# Antibody side chains at the surface of a Bacillales rhodanese domain

The target is a rhodanese domain-containing protein from Bacillales: MVKKITPKELHFMLQGEEKVMVLDVRAEEKFHQFHIEEPNVESCNIPKTTIFGLEESGDELSLPKSREVVVTCTTGNSAAKCADILDRQNYQVILLEGGITAWKEYLKSLEDE

The starting binder is an antibody Fv: VH: DVQLQESGPGLVKPSQSLSLTCSVTGYSIIIGFYWNWIRQFPGNKLEWMGYIAYRGKTGYNPSLKNRVSITRDTSKNQFFLKLNSVTAEDTARYYCTRGFFYFAYWGQGTLVTVSA VL: DIVMTQSQKFMSTSVGDRVSITCKASQNVESFLAWYQQKPGQSPKLLIYSASNRYTGVPDRFTGSGSGTDFTLTINNMKSEDLADYFCQQSYNTPLTFGAGTKLELK

This is the structural model for those sequences.
């Protein structure tokens, strides 16, 4: 079972000294409109369709297997499927619960306005 | 290495405003993290007052209502505390810190006494 | 506001003892709990974050345990330099809040 984290837990990780790798599995257009851009985040975008075909294609992704990768999408459903595939391919993956939507809501909840 | 240092007047009269500066070296306050003010009363009680985040947004302890404001000067890598309408109950040692979930970096603290 | 209660204001102890300091949160804070040490004339020093993780440079005789509402800081083989005030702090919700502190004293 792939490990899951909340937006608060992701925010906690970002306070550490090591950079956090975040894989966004949405379409390129959505990624360019908005994605997690924090100083301690290394963002990358690999659309879910590429990942869905990974076990059949045997392609090598531009992702390290030696580091944990936080996987996200809009609400977390596609990211969960992608994370299961990546886990079977021996990637160290963590699922962001509620995706980009939950992350935005969390950040807004920290503000006074 | 990251260092924080508080400065400002050590004595403030009741009903006036308390103003303090935190000077930060070793890290840019606009690059990351949350930059806080925490005070410690006589008797050792600690109170988180609020922060200014690297993006410039602020969050304040509701117990301070609208008396507190935290601002910054990004060109000097400094952030500031202003506390209005002070009373003797605001006498405390004031610390600036970096953190949100835990505070690994603290200034040395500066004592502010509110007295006629 | 989440109230953090350290029921022991003072604890008398001896060098070499095993000392346990408790902290109780008024509601579930999961593992968003930190411990600080403060010696006279000094700023607080982070010991433990996330309930049980020792911060860099903290001796392994300091251990944190607990989750939810009940937390413990344990000092094994207490040393004279460990005589200090100890504070817990939750970061589950704002306002961030601290316990009132526990002072370790020699018997």
């Amino acid at each position: 079972m792939v490990k899951k984290i909340t937006p608060k837990e992701l925010h906690f990780m970002l306070q550490g000294e090591e950079k956090v790798m975040v894989l966004d599995v949405r379409a390129e257009e959505k990624f360019h409109q908005f994605h997690i851009e924090e100083p301690n985040v290394e963002s990358c975008n690999i659309p879910k369709t590429t990942i869905f075909g990974l076990e059949e294609s045997g392609d090598e992704l531009s992702l390290p297997k030696s580091r944990e990768v936080v996987v996200t999408c809009t609400t977390g459903n596609s990211a969960a499927k992608c994370a299961d595939i990546l886990d079977r391919q021996n990637y160290q993956v963590i699922l962001l619960e509620g995706g980009i939507t939950a992350w935005k809501e969390y950040l807004k909840s920290l503000e006074d306005e | 290495d990251v260092q924080l240092q508080e400065s400002g007047p050590g004595l403030v009269k009741p009903s006036q405003s308390l103003s303090l500066t935190c000077s930060v070296t070793g890290y840019s306050i606009i690059i990351g993290f949350y930059w806080n003010w925490i005070r410690q009363f006589p008797g050792n009680k600690l109170e988180w007052m609020g922060y200014i985040a690297y993006r410039g947004k602020t969050g304040y302890n509701p117990s301070l209502k609208n008396r507190v404001s935290i601002t910054r000067d990004t060109s000097k890598n400094q952030f500031f505390l202003k506390l209005n309408s002070v009373t003797a109950e605001d006498t405390a040692r004031y610390y600036c810190t970096r953190g949100f979930f835990y505070f690994a970096y603290w200034g040395q603290g500066t004592l502010v006494t509110v007295s006629a | 506001d989440i109230v953090m209660t350290q029921s022991q204001k003072f604890m008398s102890t001896s060098v070499g003892d095993r000392v346990s300091i408790t902290c109780k949160a008024s509601q579930n804070v999961e593992s968003f709990l930190a411990w600080y040490q403060q010696k006279p004339g000094q700023s607080p020093k982070l010991l433990i974050y996330s309930a049980s993780n020792r911060y860099t440079g903290v001796p392994d005789r300091f251990t944190g345990s607990g989750s939810g509402t009940d937390f413990t800081l344990t000092i094994n083989n207490m040393k004279s330099e460990d005589l200090a005030d100890y504070f817990c702090q939750q970061s589950y919700n704002t306002p961030l809040t601290f316990g009132a502190g526990t002072k370790l004293e020699l018997k």

The site comprises a helical stretch presenting K8, H11, F12 and Q15, the adjoining G16 and E17, the E38–N40 loop, and the C-terminal region from Y106 to E113. Target residues carry no prefix, while H: and L: mark the binder's heavy and light chains, each numbered sequentially. All structures and binding effects described here are computed predictions, not measurements. Each variant is compared with its parent, the best design so far, and its mutations are carried forward only where stated.

## CDR-H3 and the light chain at K8 and F12

Together, L:S50V, L:Y92F and L:N93Q give a large predicted loss. In the parent, L:S50 rests against F12, the L:Y92 backbone hydrogen-bonds to K8, and L:N93 grazes K8. Branched valine may crowd F12, but the variant cannot be placed reliably, so the cause is uncertain.

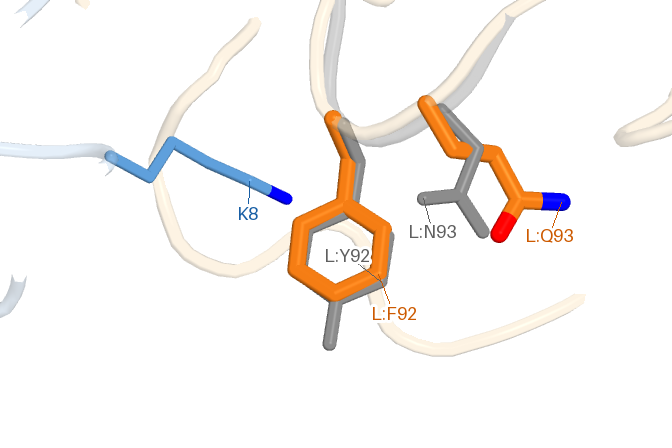
L:Y92F and L:N93Q near K8, with old side chains in gray, new ones in orange and target residues in blue. These views use one predicted model apiece and draw its polar contacts as dashes; the text follows the consensus of the predictions, so the two can differ.

A variant with H:Y60E, H:F101L and L:Y92K is much less likely to bind, by the model, and has no dependable pose. The H:F101 ring normally lies against K8, H11 and F12, a surface leucine may cover poorly. The new charges could also be repelled, glutamate by D112 and lysine by K8.

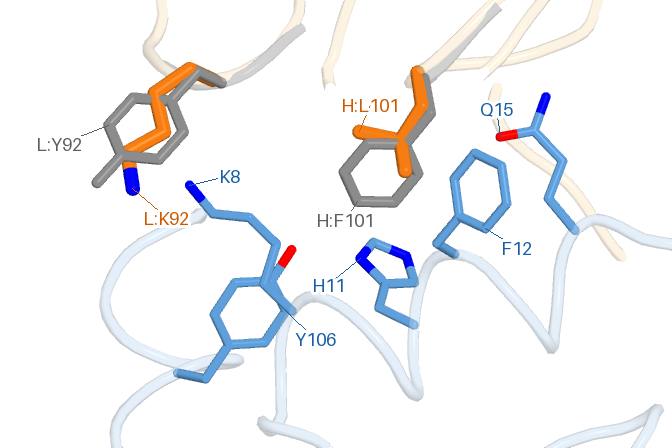
H:F101L and L:Y92K overlaid on the parent's pose, with K8, H11, F12 and Q15.

Combining H:F101I, H:Y105Q and L:S50G is expected to hurt badly. It removes the ring at H:101, a tyrosine brushing E17 and the serine against F12. Lost aromatic packing is a plausible cause, though the new contacts are unresolved.

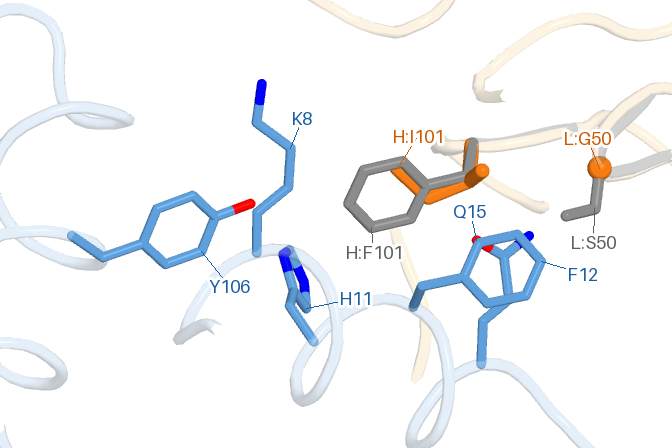
H:F101I and L:S50G superimposed on the parent's pose beside K8, H11, F12 and Q15.

## Around H11 and the C-terminal region

The pair H:Y34S and H:Y60H brings a predicted loss. H:Y34 packs against H11 in the parent, whereas H:Y60 only skims D112. Serine may be too short to reach H11, but no trustworthy complex is available to confirm this.

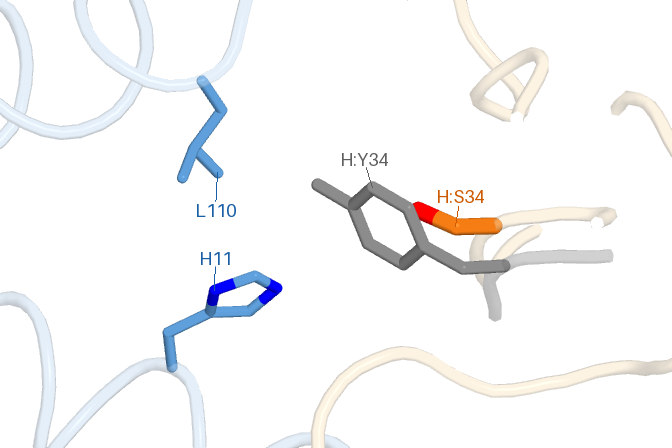
H:Y34S beside H11 and L110.

With H:R55T, H:Y60F and H:F100I, the model finds binding far less likely, and the pose is uncertain. Threonine cannot reproduce the arginine's salt bridge to E38 and may also lose its hydrogen bond to the E37 backbone. Isoleucine replaces a flat ring lying on H11 and L110. Either change could contribute.

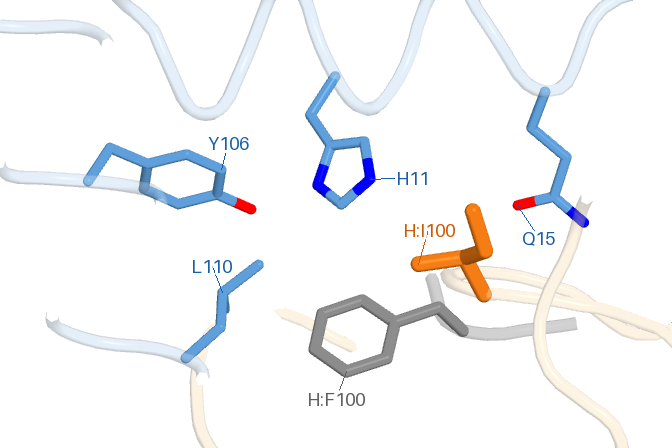
H:F100I among H11, Q15, Y106 and L110.

H:Y60F with L:Y92W leaves predicted binding about the same. Tryptophan keeps the backbone hydrogen bond to K8 and adds packing there, while the backbones of H:F60 and H:T58 gain hydrogen bonds to D112. Both aromatic swaps appear tolerated, yet the added contacts bring no evident benefit.

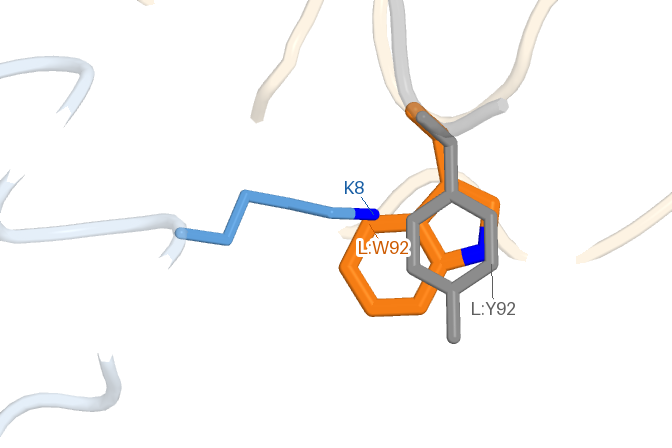
L:Y92W next to K8.

## Q15 and the neighbouring helix face

H:F33Y together with H:Y51H is expected to help, and this variant becomes the parent. H:Y33 preserves the ring's packing on Q15 and adds a hydrogen bond to that residue's backbone. H:H51 gives up the tyrosine's bond to the L110 backbone and makes no steady contact. The new hydroxyl at H:33 is a plausible source of the gain, although neither mutation is tested alone.

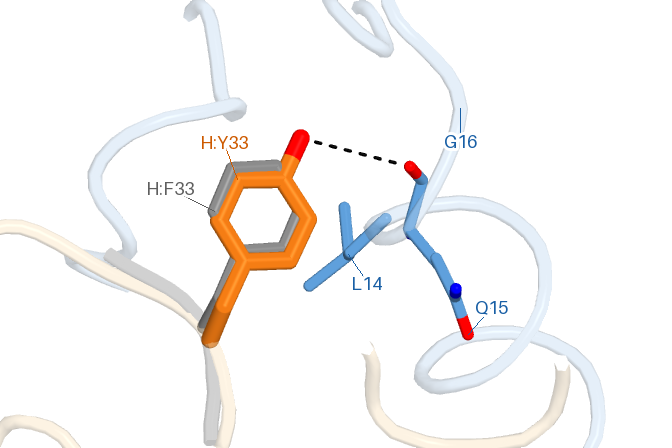
H:F33Y beside L14, Q15 and G16.

Introducing H:F100E and L:S50I produces a large predicted loss, with no reliable placement. In this parent, H:F100 lies against H11 and Q15, where a partly buried carboxylate would probably be costly. Isoleucine also adds branched bulk beside F12, as valine did earlier.

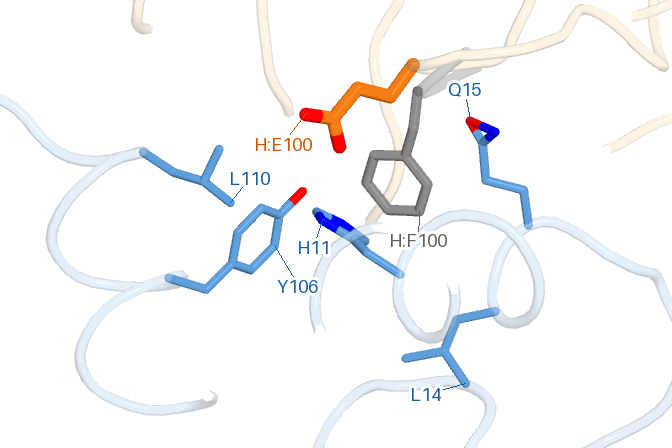
H:F100E with H11, L14, Q15 and L110.

The H:F101M and L:F32L variant is far less likely to bind, by the model. Both original rings contact K8 and F12, and H:F101 also meets H11. The new arrangement is undetermined, but the result suggests that hydrophobicity alone cannot stand in for this pair of flat rings.

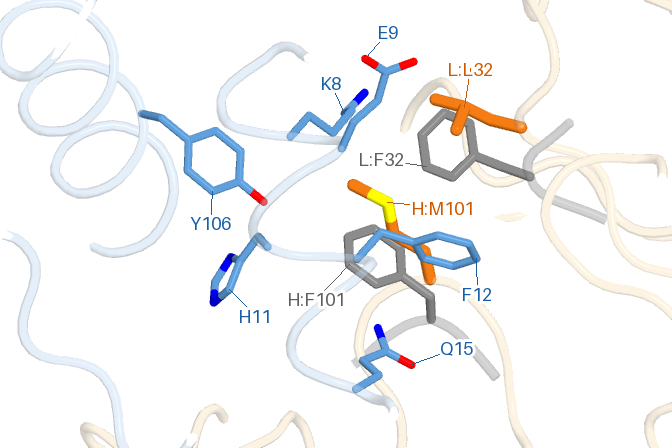
H:F101M and L:F32L facing K8, H11, F12 and Q15.

H:F103Y, L:S50D and L:Y55P together are expected to hurt severely. In the parent, H:F103 has no steady target contact, L:S50 meets F12, and L:Y55 brushes E17. Aspartate may suit the nonpolar F12 ring poorly, and proline may distort CDR-L2; without a credible pose, both remain conjecture.

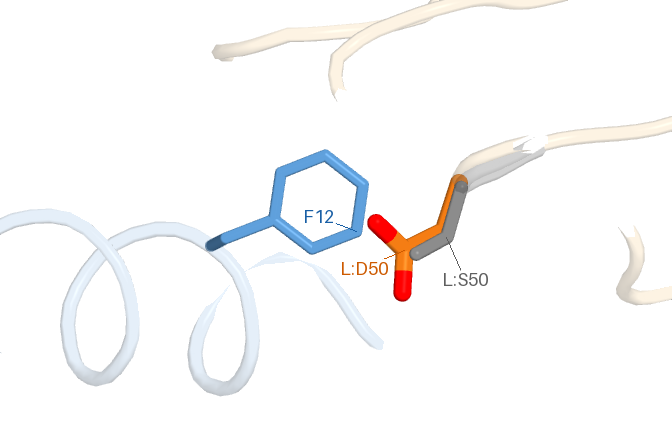
L:S50D laid onto the parent's pose next to F12.

Pairing H:T58I with H:F103Y makes essentially no predicted difference. Isoleucine loses the threonine's hydrogen bond to E113, and H:103 still makes no lasting contact. That bond seems dispensable, and H:F103Y alone is unlikely to explain the preceding loss.

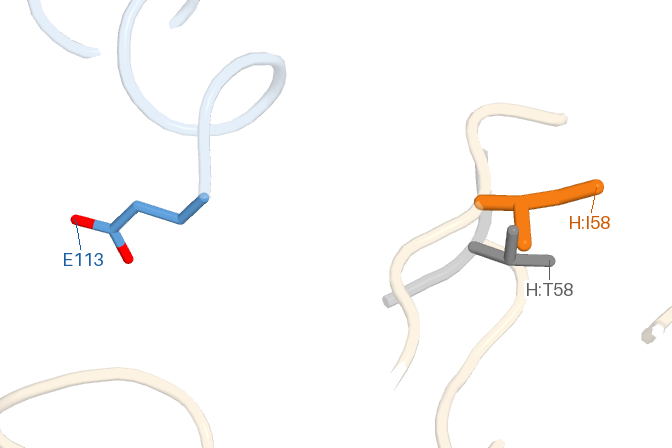
H:T58I near E113.

For H:Y34F, H:T58R and H:G99L, the predicted loss is large. The parent's H:Y34 lightly touches H11 and L110, H:T58 bonds to E113, and H:G99 grazes Q15. Leucine in place of glycine could crowd Q15 or reshape CDR-H3, but the modelled complex is too uncertain to single out a mutation.

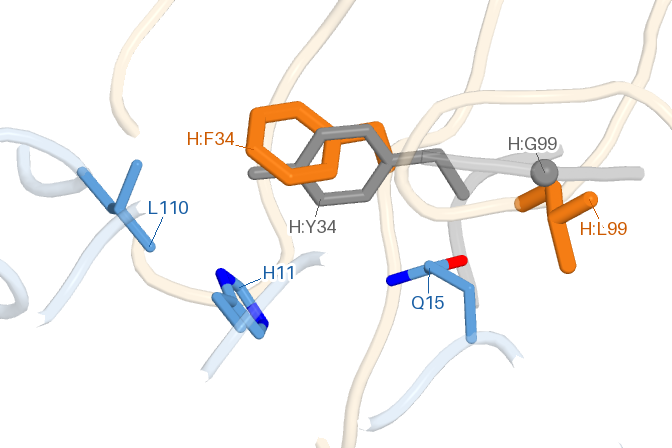
H:Y34F and H:G99L with H11, Q15 and L110.

## The light chain around F12

The combination of H:I31S, H:A53D and L:F32Y yields a predicted gain and is carried forward. Local contacts do not explain it: H:S31 still skims P39, H:D53 has no steady contact, and L:Y32 keeps the packing on K8 and F12. Elsewhere, H:Y33 gains a hydrogen bond to the G16 backbone, and H:Y34 bonds to H11 and packs against Q15. The backbones of H:F100, H:F101 and H:Y102 lose their bonds to Q15, suggesting that the interface resettles toward CDR-H1.

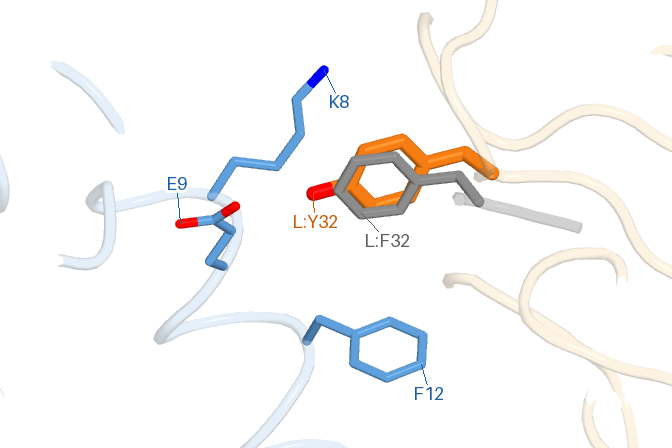
L:F32Y beside K8, E9 and F12.

Adding L:Y49K and L:S50G makes binding more likely, by the model, and both enter the parent. These positions now only graze F12, where they previously packed against it. Meanwhile H:K57 gains a salt bridge to E111, and H:T58 loses a backbone bond to D112. Extra room near F12 may let the Fv sit more favorably. L:S50G also appeared in an earlier losing variant, which now points suspicion toward its partners there, H:F101I and H:Y105Q.

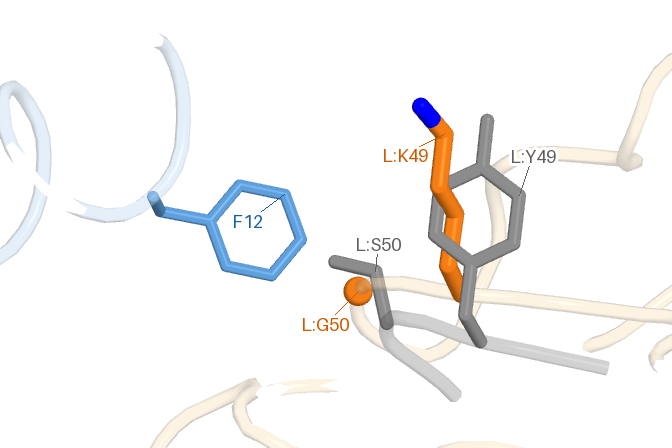
L:Y49K and L:S50G around F12.

## The heavy-chain loops from H11 to E17

H:Y33P with H:F100I causes a large predicted loss. Proline forfeits the tyrosine's packing on Q15 and its hydrogen bonds to N40 and the G16 backbone. Isoleucine still contacts H11 and Q15 and adds a backbone bond to Q15, so H:33 looks the likelier cause. The H:K57–E111 and H:R98–E17 salt bridges and the H:Y105–E17 hydrogen bond also vanish, which new contacts with E38 and D112 apparently cannot offset.

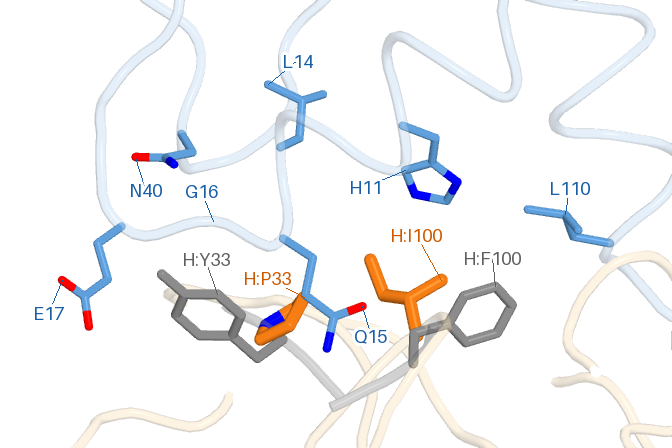
H:F100I and H:Y33P with H11, Q15, G16, E17 and N40.

Mutations H:F101L and L:Y55S are expected to hurt greatly, and they leave the pose unresolved. The parent's H:F101 spans K8, H11, F12 and Q15, whereas L:Y55 has only a glancing contact with E17. Loss of the H:101 ring is again the simplest reading.

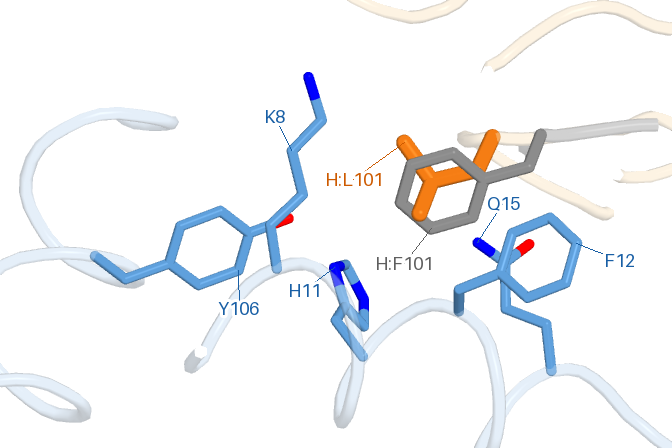
H:F101L among K8, H11, F12, Q15 and Y106.

A variant carrying H:R98S, H:F101Y and L:G50A is less likely to bind, by the model. H:Y101 hydrogen-bonds to H11 and Y106 and, through its backbone, to Q15, but stops packing against K8 and Q15. Alanine restores packing on F12, and the H:T58–D112 backbone bond returns. Serine drops the E17 salt bridge, and the H:K57–E111 and H:Y33–G16 links disappear, losses that may outweigh the new bonds.

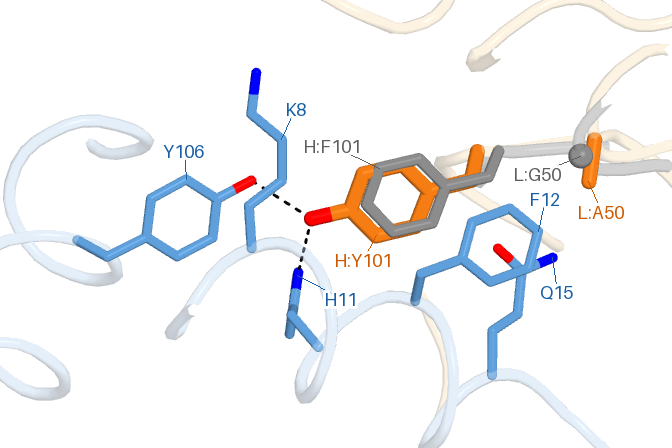
H:F101Y and L:G50A with K8, H11, F12, Q15 and Y106.

## The interface as a whole

The best design carries H:I31S, H:F33Y, H:Y51H, H:A53D, L:F32Y, L:Y49K and L:S50G. It is predicted to be far more likely to bind than the start, and its interface is modelled with confidence.

Final sequence: VH: DVQLQESGPGLVKPSQSLSLTCSVTGYSIISGYYWNWIRQFPGNKLEWMGHIDYRGKTGYNPSLKNRVSITRDTSKNQFFLKLNSVTAEDTARYYCTRGFFYFAYWGQGTLVTVSA VL: DIVMTQSQKFMSTSVGDRVSITCKASQNVESYLAWYQQKPGQSPKLLIKGASNRYTGVPDRFTGSGSGTDFTLTINNMKSEDLADYFCQQSYNTPLTFGAGTKLELK

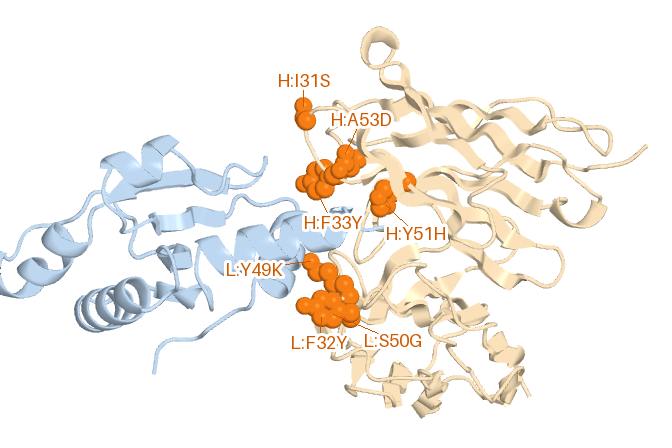
The final complex, with the target in pale blue, the binder in pale orange and side chains that differ from the start as orange spheres.

The predictions favor an aromatic surface over K8, H11, F12 and Q15, supplied by H:Y34, H:F100, H:F101, H:Y102 and L:Y32, with the L:92 backbone bonding to K8. At H:33 they favor tyrosine, which both packs against Q15 and hydrogen-bonds to G16 and N40. The acidic rim is met by basic or hydroxyl-bearing side chains: H:R98 and H:Y105 at E17, H:K57 at E111, and H:Y54 at E38. L:50 appears best kept very small, while H:58, H:60, H:103 and L:92 tolerate some change.

The predictions argue against nonaromatic residues at H:100 and H:101, proline at H:33, branched or acidic side chains at L:50, bulk at H:99, and removal of the arginine facing E17. Because every variant combines mutations, these preferences are inferences about individual positions, best supported where the pattern repeats, as at H:101.